Substitutions in a nanobody designed against a Xenorhabdus CopG-family protein

The target was a CopG-family ribbon-helix-helix protein from Xenorhabdus, possibly a single domain of it.

Target sequence: MTQDKHVRRSRLPRGMASKNPVMMRLSDDEYEELNVIAIRESRSMSSMARIIYLNAVKIALDGHVRCSNLPRRDRSKNKLVAMRLSNVELAELYLIAEREDRPISNMARILYLSSVENFR

Starting nanobody, numbered sequentially along the chain: EVQLVESGGGLVQAGESLRLSCAASGSLDDLIAAGWYRQPPGKQREGVAAILLEGFTLYAESVKGRFAISKANAKNTVYLQMNSLRPEDTAVYYCKVEDDEGIYWGQGTQVTVSS

Backbone model:
């Protein structure tokens, strides 16, 4: 079976094309769950993580963060997933993380986790 | 662990400028964000300016157009240029940086603006 080839940008436009890698630390179980979803949706892990994460940001900007009782520090043995965010998307994450008094990477994971159930 | 030392504060008259510096004990190459915060007398600490991973900047509305944040990775230093200072800018100014391991704060530097 041949894999579909996703269209990639060949040149980054100013402002919209700026990309900021944001790392999330996922447990082994969380990482495997993302892998299963990504395969089902015919997407890379990074692309799928970004979709799940962005689904939560809309609600979080309204001041509603689910899974807010999770620790402020991720576990050191977690697996890393990168998401590429625009400057505006990173600024939104920064502002949410500041409001929630959390590190940026930890806030990204919280937002991802709050939304992943919608993709199961 | 990164240690931060702020400098450049002091007493100035309204309308004057100051440049704050925040020297880091380690590399800023892996920095996700750096920022300046201030605590006015008797008030809560508030965000002033931030510089993000690709150099994107954010400012509090009250300082926009007067303050400029920058960083020099070769010097492991974050700067805040403060122009057209006002008495309401009087505060202790704190540097904050964040990398993938944690959030680090400086000890603060006093800025006092007399009318």
């Amino acid at each position: 079976m041949t894999q579909d080839k996703h269209v990639r940008r060949s040149r980054l436009p100013r402002g919209m094309a700026s990309k900021n890698p944001v790392m999330m630390r996922l447990s082994d179980d969380e990482y495997e769950e993302l892998n299963v979803i990504a395969i089902r949706e015919s997407r890379s892990m990074s692309s799928m993580a970004r979709i799940i994460y962005l689904n939560a940001v809309k609600i979080a900007l309204d001041g509603h963060v689910r899974c807010s009782n999770l620790p402020r520090r991720d576990r050191s043995k977690n697996k890393l997933v990168a998401m590429r965010l625009s400057n505006v998307e990173l600024a939104e994450l920064y502002l949410i993380a500041e409001r929630e008094d959390r590190p940026i990477s930890n806030m990204a994971r919280i937002l991802y986790l709050s939304s992943v159930e919608n993709f199961r | 662990e990164v240690q931060l030392v702020e400098s450049g504060g002091g007493l100035v008259q309204a309308g004057e400028s100051l440049r704050l510096s925040c020297a880091a004990s380690g590399s800023l190459d892996d920095l996700i964000a750096a920022g300046w915060y201030r605590q006015p007398p008797g008030k809560q600490r508030e965000g002033v300016a931030a510089i993000l991973l690709e150099g994107f900047t954010l400012y509090a509305e009250s300082v926009k157009g007067r303050f400029a944040i920058s960083k020099a990775n070769a010097k492991n230093t974050v700067y805040l240029q403060m122009n057209s200072l006002r008495p309401e800018d009087t505060a202790v100014y704190y540097c904050k940086v964040e990398d993938d391991e944690g959030i680090y704060w400086g000890q603060g530097t006093q800025v006092t603006v007399s009318s």

All structures and binding changes were computed predictions, not measurements.

The first step, Leu52Arg/Leu58Pro, gave a predicted verdict of greatly impaired binding relative to the starting design, the initial reference. In CDR2, Leu52 had rested against target Leu90, Ala91 and Tyr94, and Leu58 against target Ala91, Tyr94 and Leu95. The variant could not be placed reliably. A charge on this hydrophobic helix face and a proline in the binder's strand were both plausible causes.

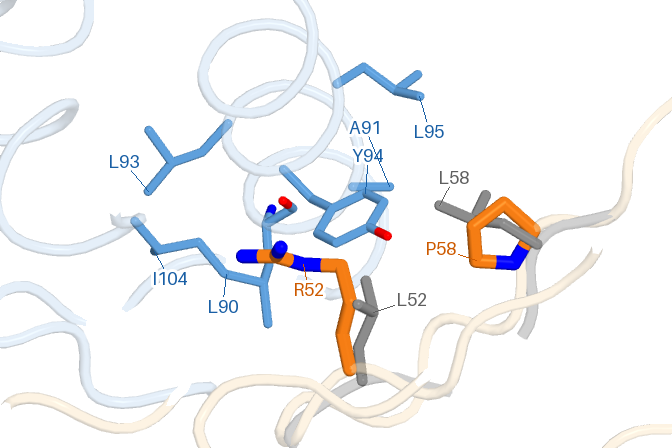
Leu52Arg/Leu58Pro overlaid on the earlier pose near target Leu90, Tyr94 and Leu95, with old side chains gray, new ones orange and target residues blue. Throughout, dashed lines are the polar contacts of just the one model drawn; some don't hold up in repeat predictions, and the text doesn't count them.

Ala33Glu/Phe56Tyr probably weakened binding severely, according to the model. Ala33 in CDR1 had touched target Tyr94, and Phe56 in CDR2 had lain against target Asn87 and Ala91. No dependable pose emerged. Glutamate may have been too large and polar for the alanine's space, although the added hydroxyl could also have contributed.

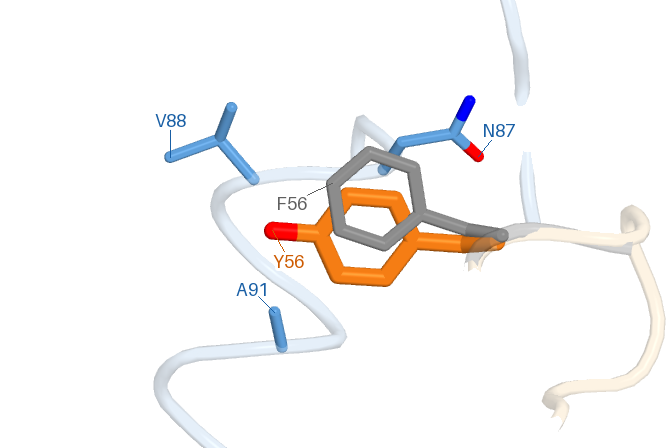
Phe56Tyr overlaid on the earlier pose near target Asn87, Val88 and Ala91.

The Ala33Gly/Leu53Ile/Phe56Leu complex was predicted to bind far less tightly than the reference. Besides altering the same two binder positions, this step replaced CDR2 Leu53, which had contacted target Asn20 and Pro21. The variant's placement was uncertain, so the lost methyl group, the shifted branch point and the lost ring could not be judged separately.

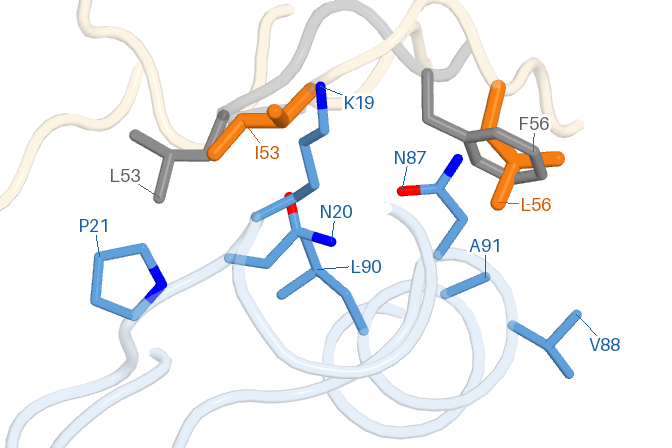
Leu53Ile/Phe56Leu near target Asn20, Pro21, Asn87 and Ala91.

After Leu58Gly/Asp100Gln, the modelled interface was much less stable, with no trustworthy pose. Glycine removed the side chain that had covered target Ala91, Tyr94 and Leu95, whereas Asp100 in CDR3 had only grazed target Arg25. The loss of hydrophobic packing seemed the likelier explanation.

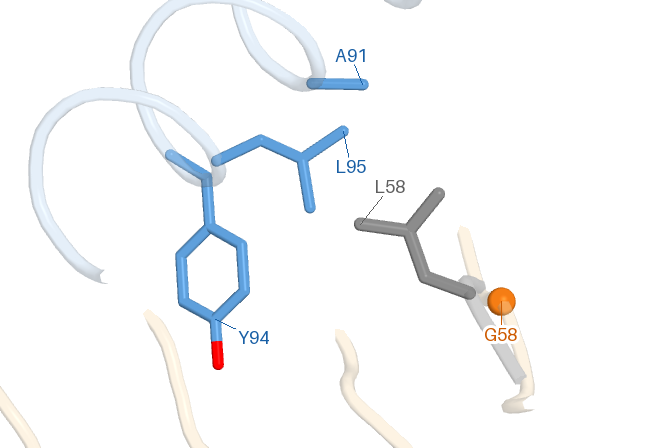
Leu58Gly overlaid on the earlier pose near target Ala91, Tyr94 and Leu95.

For Leu53Ala/Phe56Trp/Ile103Tyr, the computed verdict was a severely impaired binder. The step shortened the side chain facing target Asn20 and Pro21, enlarged the ring at target Asn87 and Ala91, and put an aromatic where CDR3 Ile103 had met target Pro103. Either a cavity or crowding could have been responsible, but the pose was too uncertain to tell.

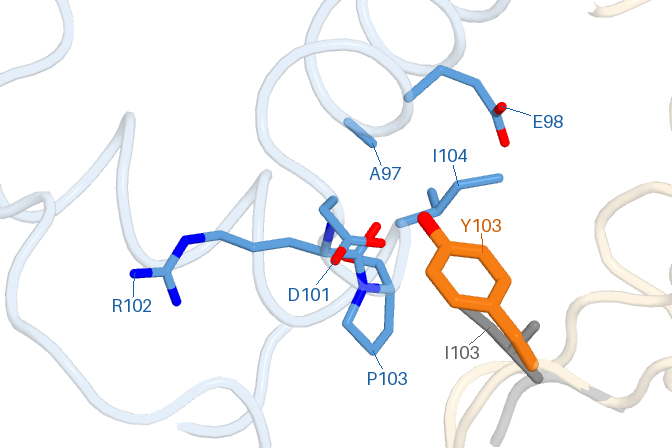
Ile103Tyr overlaid on the earlier pose near target Glu98, Asp101 and Pro103.

Ile32Leu/Glu54Thr was predicted to impair binding. Ile32 in CDR1 had contacted target Ile104, while Glu54 in CDR2 had lain along target Lys19 and Asn20, with a backbone hydrogen bond to the latter. The variant had no well-defined pose. Both substitutions changed side-chain branching, which may have disturbed the fit of these loops.

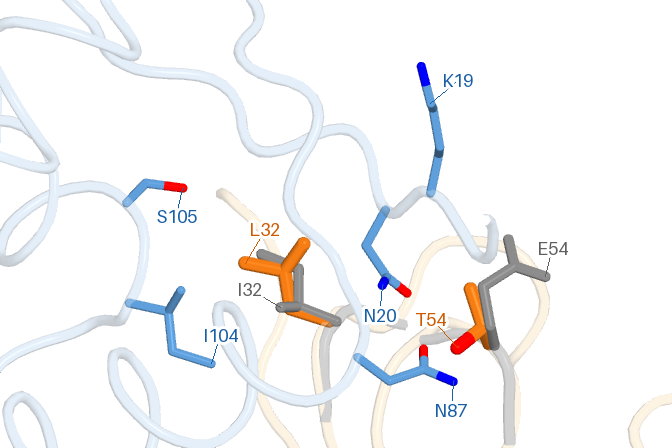
Ile32Leu/Glu54Thr overlaid on the earlier pose near target Lys19, Asn20 and Ile104.

The Asp30Glu/Leu52Val/Thr57Leu complex was expected to bind about as tightly as the reference and was not adopted. Binder positions 30 and 57 made no lasting contact before or after. Val52 kept target Leu90 and Tyr94 but did not reach Ala91. The pose shifted, bringing binder Leu53 onto target Leu90 and Ile104, and binder Phe56 onto Leu90. These gains may have offset lost contacts, including those with target Pro21 and between binder Ala33 and target Tyr94.

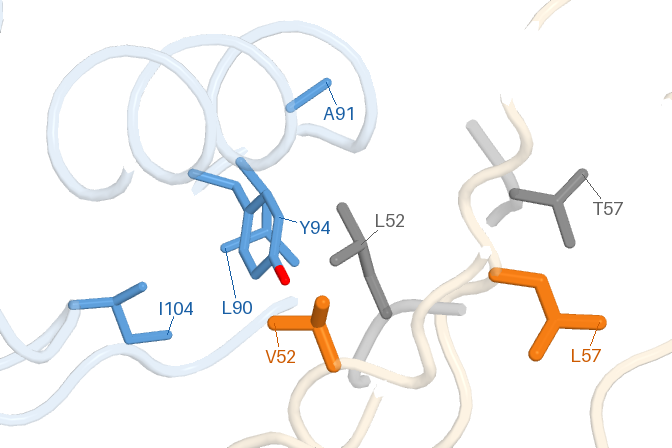
Leu52Val/Thr57Leu near target Leu90, Ala91, Tyr94 and Ile104.

With Asp30Arg/Ile32Glu/Ile103Arg, the predicted interface was more stable, and the variant became the reference. Where isoleucine had contacted only target Pro103, binder Arg103 extended along target Asp101, Arg102 and Pro103 and formed salt bridges with target Glu98 and Asp101. Binder Glu32 added a hydrogen bond to target Ser105. These polar interactions plausibly outweighed the placement of binder Arg30 near the like charge of target Arg25. The pose also shifted much as in the preceding step, with binder Leu53 leaving target Pro21 for Leu90 and Ile104, and binder Phe56 gaining Leu90.

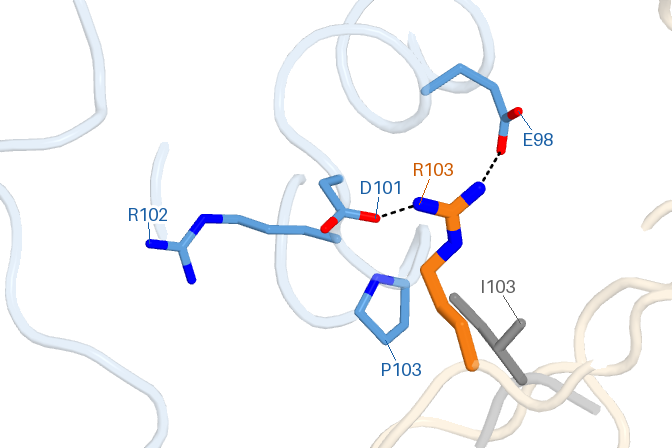
Ile103Arg near target Glu98, Asp101, Arg102 and Pro103.

Gly55Arg/Phe56Leu received a predicted verdict of improved binding and was carried forward. Gly55 in CDR2 had made no persistent contact, but arginine reached target Pro21 and hydrogen-bonded to the backbone of target Lys19. Leu56 retained target Asn87 and Leu90 while giving up Ala91, and binder Glu32 gained a hydrogen bond to the backbone of target Ser105. The new hydrogen bonds may have supplied the gain. Phe56Leu was evidently acceptable here, despite its presence in an earlier unfavorable combination.

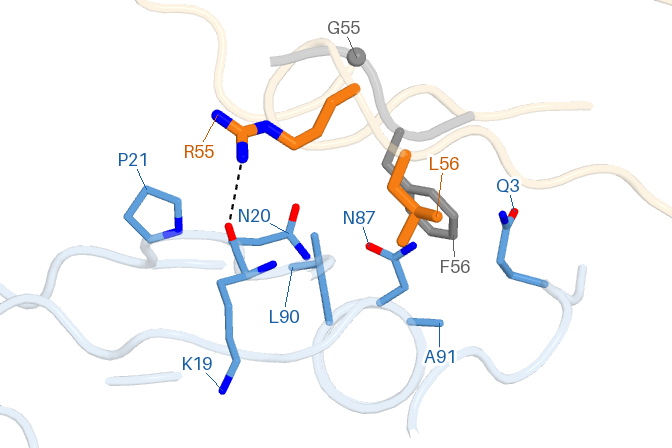
Gly55Arg/Phe56Leu near target Lys19, Pro21, Asn87 and Leu90.

Leu56Ile/Thr57Pro probably reduced binding, as modelled. Ile56 met the same target residues as leucine, Asn87 and Leu90, and binder position 57 still had no regular partner. However, binder Glu32 and Leu53 both lost their packing against target Ile104. Proline or the β-branched isoleucine may have constrained CDR2 enough to loosen the neighboring fit.

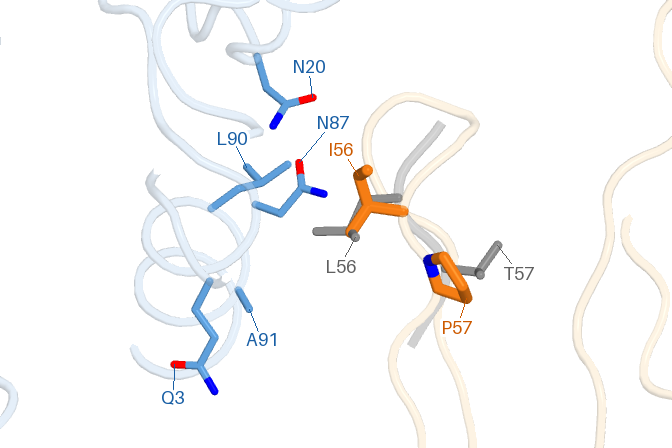
Leu56Ile/Thr57Pro near target Asn87, Leu90 and Ala91.

The Leu52Arg/Leu53Ile/Asp99Glu complex was computed to bind far less tightly than the reference and had no reliable geometry. Binder Leu52 had contacted target Leu90 and Tyr94, and Leu53 had contacted target Asn20, Leu90 and Ile104. Asp99 in CDR3 had merely brushed target Pro103. Both leucine substitutions had appeared in earlier large losses, pointing to disruption of this hydrophobic cluster.

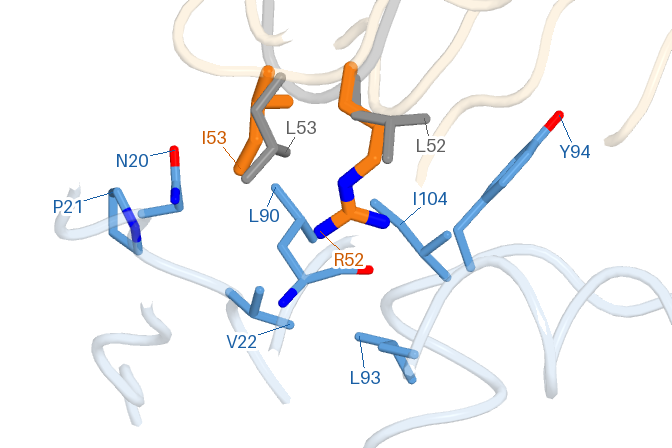
Leu52Arg/Leu53Ile overlaid on the earlier pose near target Asn20, Leu90, Tyr94 and Ile104.

Following Glu98Asp/Gly102Asp in CDR3, the modelled interface was more stable, and this design became the reference. Binder Asp98 gained contact with target Pro103 but, like the glutamate it replaced, sat near the negative charge of target Glu98. Binder position 102 remained at the fringe of Pro103, and binder Leu53 lost target Asn20. The shorter acid may have fitted better, though the contacts explained the gain only partly.

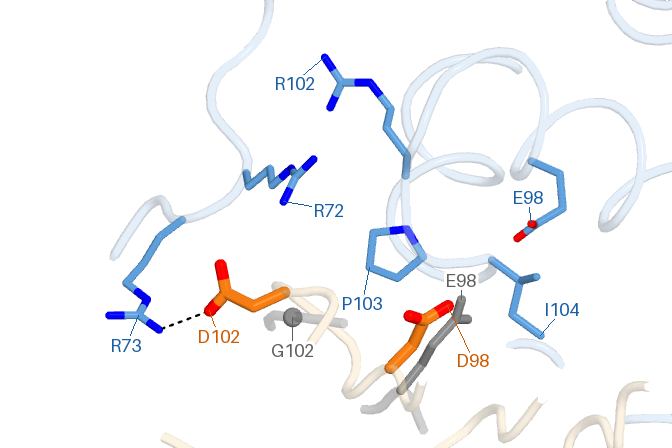
Glu98Asp/Gly102Asp near target Glu98, Arg102 and Pro103.

For Leu53Glu/Glu101Trp, the predicted verdict was a greatly impaired binder. Glu53 kept target Leu90 but lost Ile104. Binder Glu101 had only skimmed the target, whereas tryptophan spread across target Arg25 and the stretch from Arg72 to Arg75. Elsewhere, binder Glu32 lost packing on target Ile104, framework Tyr37 lost packing on target Glu98, and binder Arg55 lost its hydrogen bond to target Lys19. A carboxylate among hydrophobic residues was a likely liability, for which the tryptophan's larger footprint did not compensate.

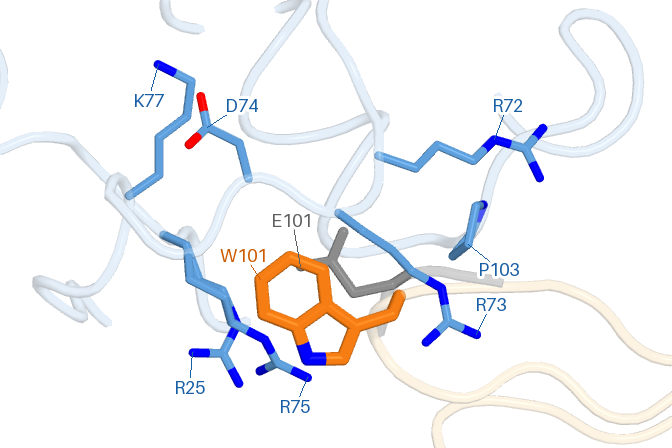
Glu101Trp near target Arg25, Arg72, Arg73, Asp74 and Arg75.

Leu52Val/Asp100Glu/Glu101Phe was predicted to make essentially no difference to binding, and the reference stood. Val52 again preserved the contacts with target Leu90 and Tyr94. Glu100 kept the aspartate's salt bridge to target Arg25 and added packing there, while Phe101 settled against target Arg73. Binder Lys96 gained a hydrogen bond to target Tyr94, but binder Asp98 lost target Pro103. The small gains and losses apparently balanced.

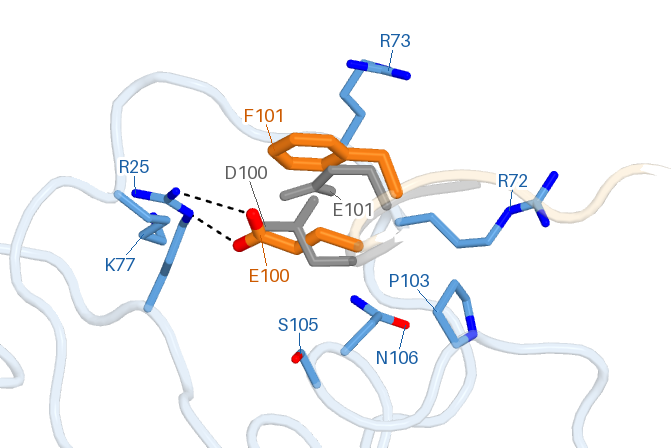
Asp100Glu/Glu101Phe near target Arg25, Arg73 and Pro103.

The Leu52Tyr/Tyr59Leu complex was expected to bind much less tightly than the reference. Tyr52 kept target Tyr94, exchanged Leu90 for Ile104 and hydrogen-bonded to target Glu98. At the end of CDR2, Leu59 touched target Asp4 but lacked the main-chain hydrogen bond that Tyr59 had made with target Thr2. Binder Asp100 gained a main-chain bond to target Asn106. The bulky ring at position 52 may have displaced its neighbors, since binder Tyr37 lost its hydrogen bond to target Tyr94, Ala50 lost contact with that residue, and Leu53 left target Ile104.

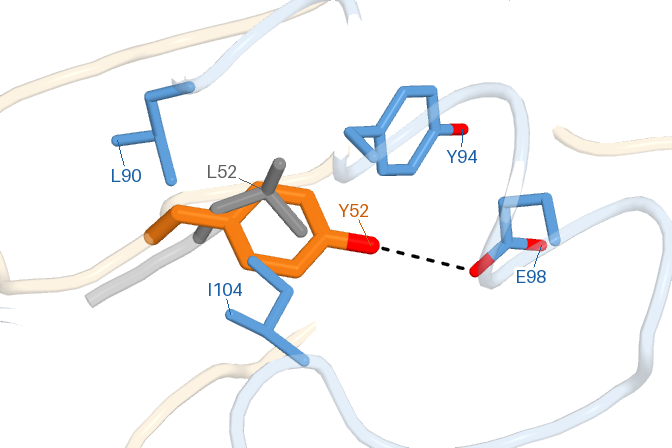
Leu52Tyr near target Leu90, Tyr94, Glu98 and Ile104.

After Leu52Arg/Leu56His/Arg103Ile, the computed interface was far less stable, and no credible pose was found. Polar side chains replaced two leucines that had covered target Asn87, Leu90 and Tyr94. Restoring isoleucine at binder position 103 also removed the charge that had paired with target Glu98 and Asp101. Any of these could have contributed, although every variant with Arg52 had fared very poorly.

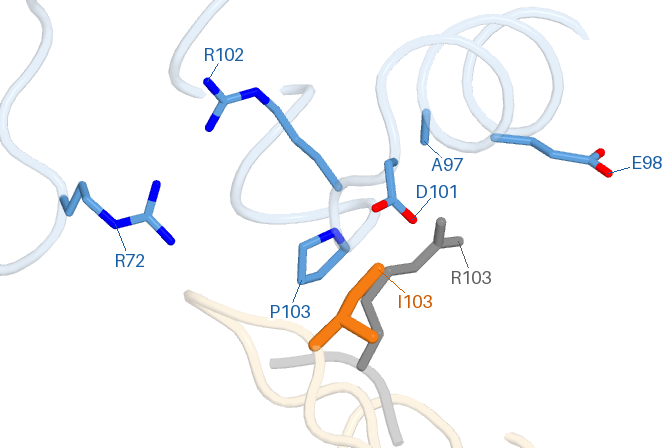
Arg103Ile near target Glu98, Asp101, Arg102 and Pro103.

Glu101Trp/Arg103Asn drew a predicted verdict of impaired binding. Trp101 again turned a marginal contact into a broad one, covering target Arg25 and Arg73 to Arg75. Asn103 hydrogen-bonded to target Asp101, including its backbone, but lost the arginine's salt bridges and its packing along target Asp101 to Pro103. A short, neutral amide probably could not replace the long cation, although a cost from the tryptophan was not excluded.

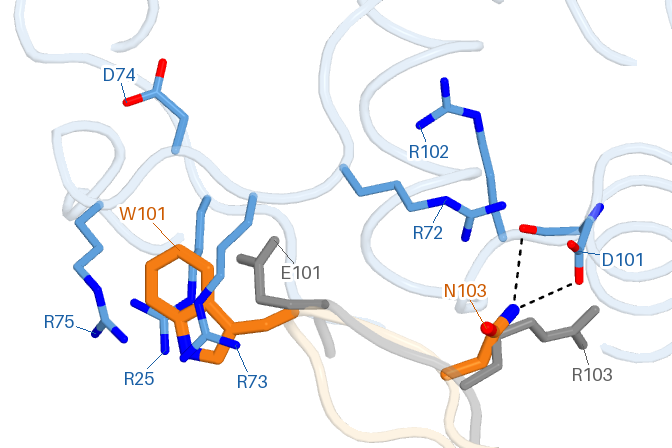
Glu101Trp/Arg103Asn near target Arg25, Arg73, Arg75 and Asp101.

The best design overall carried Asp30Arg/Ile32Glu/Gly55Arg/Phe56Leu/Glu98Asp/Gly102Asp/Ile103Arg. It had a confidently modelled interface and was predicted to bind far better than the starting nanobody.

Final sequence: EVQLVESGGGLVQAGESLRLSCAASGSLDRLEAAGWYRQPPGKQREGVAAILLERLTLYAESVKGRFAISKANAKNTVYLQMNSLRPEDTAVYYCKVDDDEDRYWGQGTQVTVSS

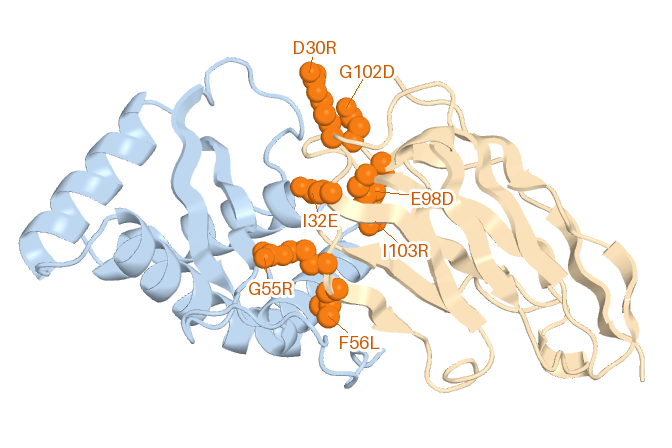
The final complex, with the target pale blue, the binder pale orange and side chains that differ from the start as orange spheres.

Taken together, the predictions favored an aliphatic binder surface over target Leu90, Ala91, Tyr94 and Ile104. Binder position 52 accommodated leucine or valine, and leucine was the preferred residue at 53, 56 and 58, with Leu58 also reaching the target's N-terminus. Binder Ala50 and Tyr37 flanked target Tyr94, and Tyr59 made a main-chain hydrogen bond with target Thr2.

Around this core, the predictions favored complementary polar groups. Binder Lys96 and Arg103 paired with target Glu98, and Arg103 also with target Asp101. Binder Glu32 hydrogen-bonded to target Ser105 and the Ile104 backbone, Arg55 to the target Lys19 backbone, and an acid at binder position 100 paired with target Arg25. Aspartates at binder positions 98 and 102 were favored as a pair.

The predictions argued against arginine or tyrosine at binder position 52, replacing Leu53, Leu58 or Ala33, proline at 57, and removing Arg103. Aromatics at binder position 101 added contacts without any predicted benefit to their variants. Because every step combined substitutions, these preferences remained inferences from groups of changes.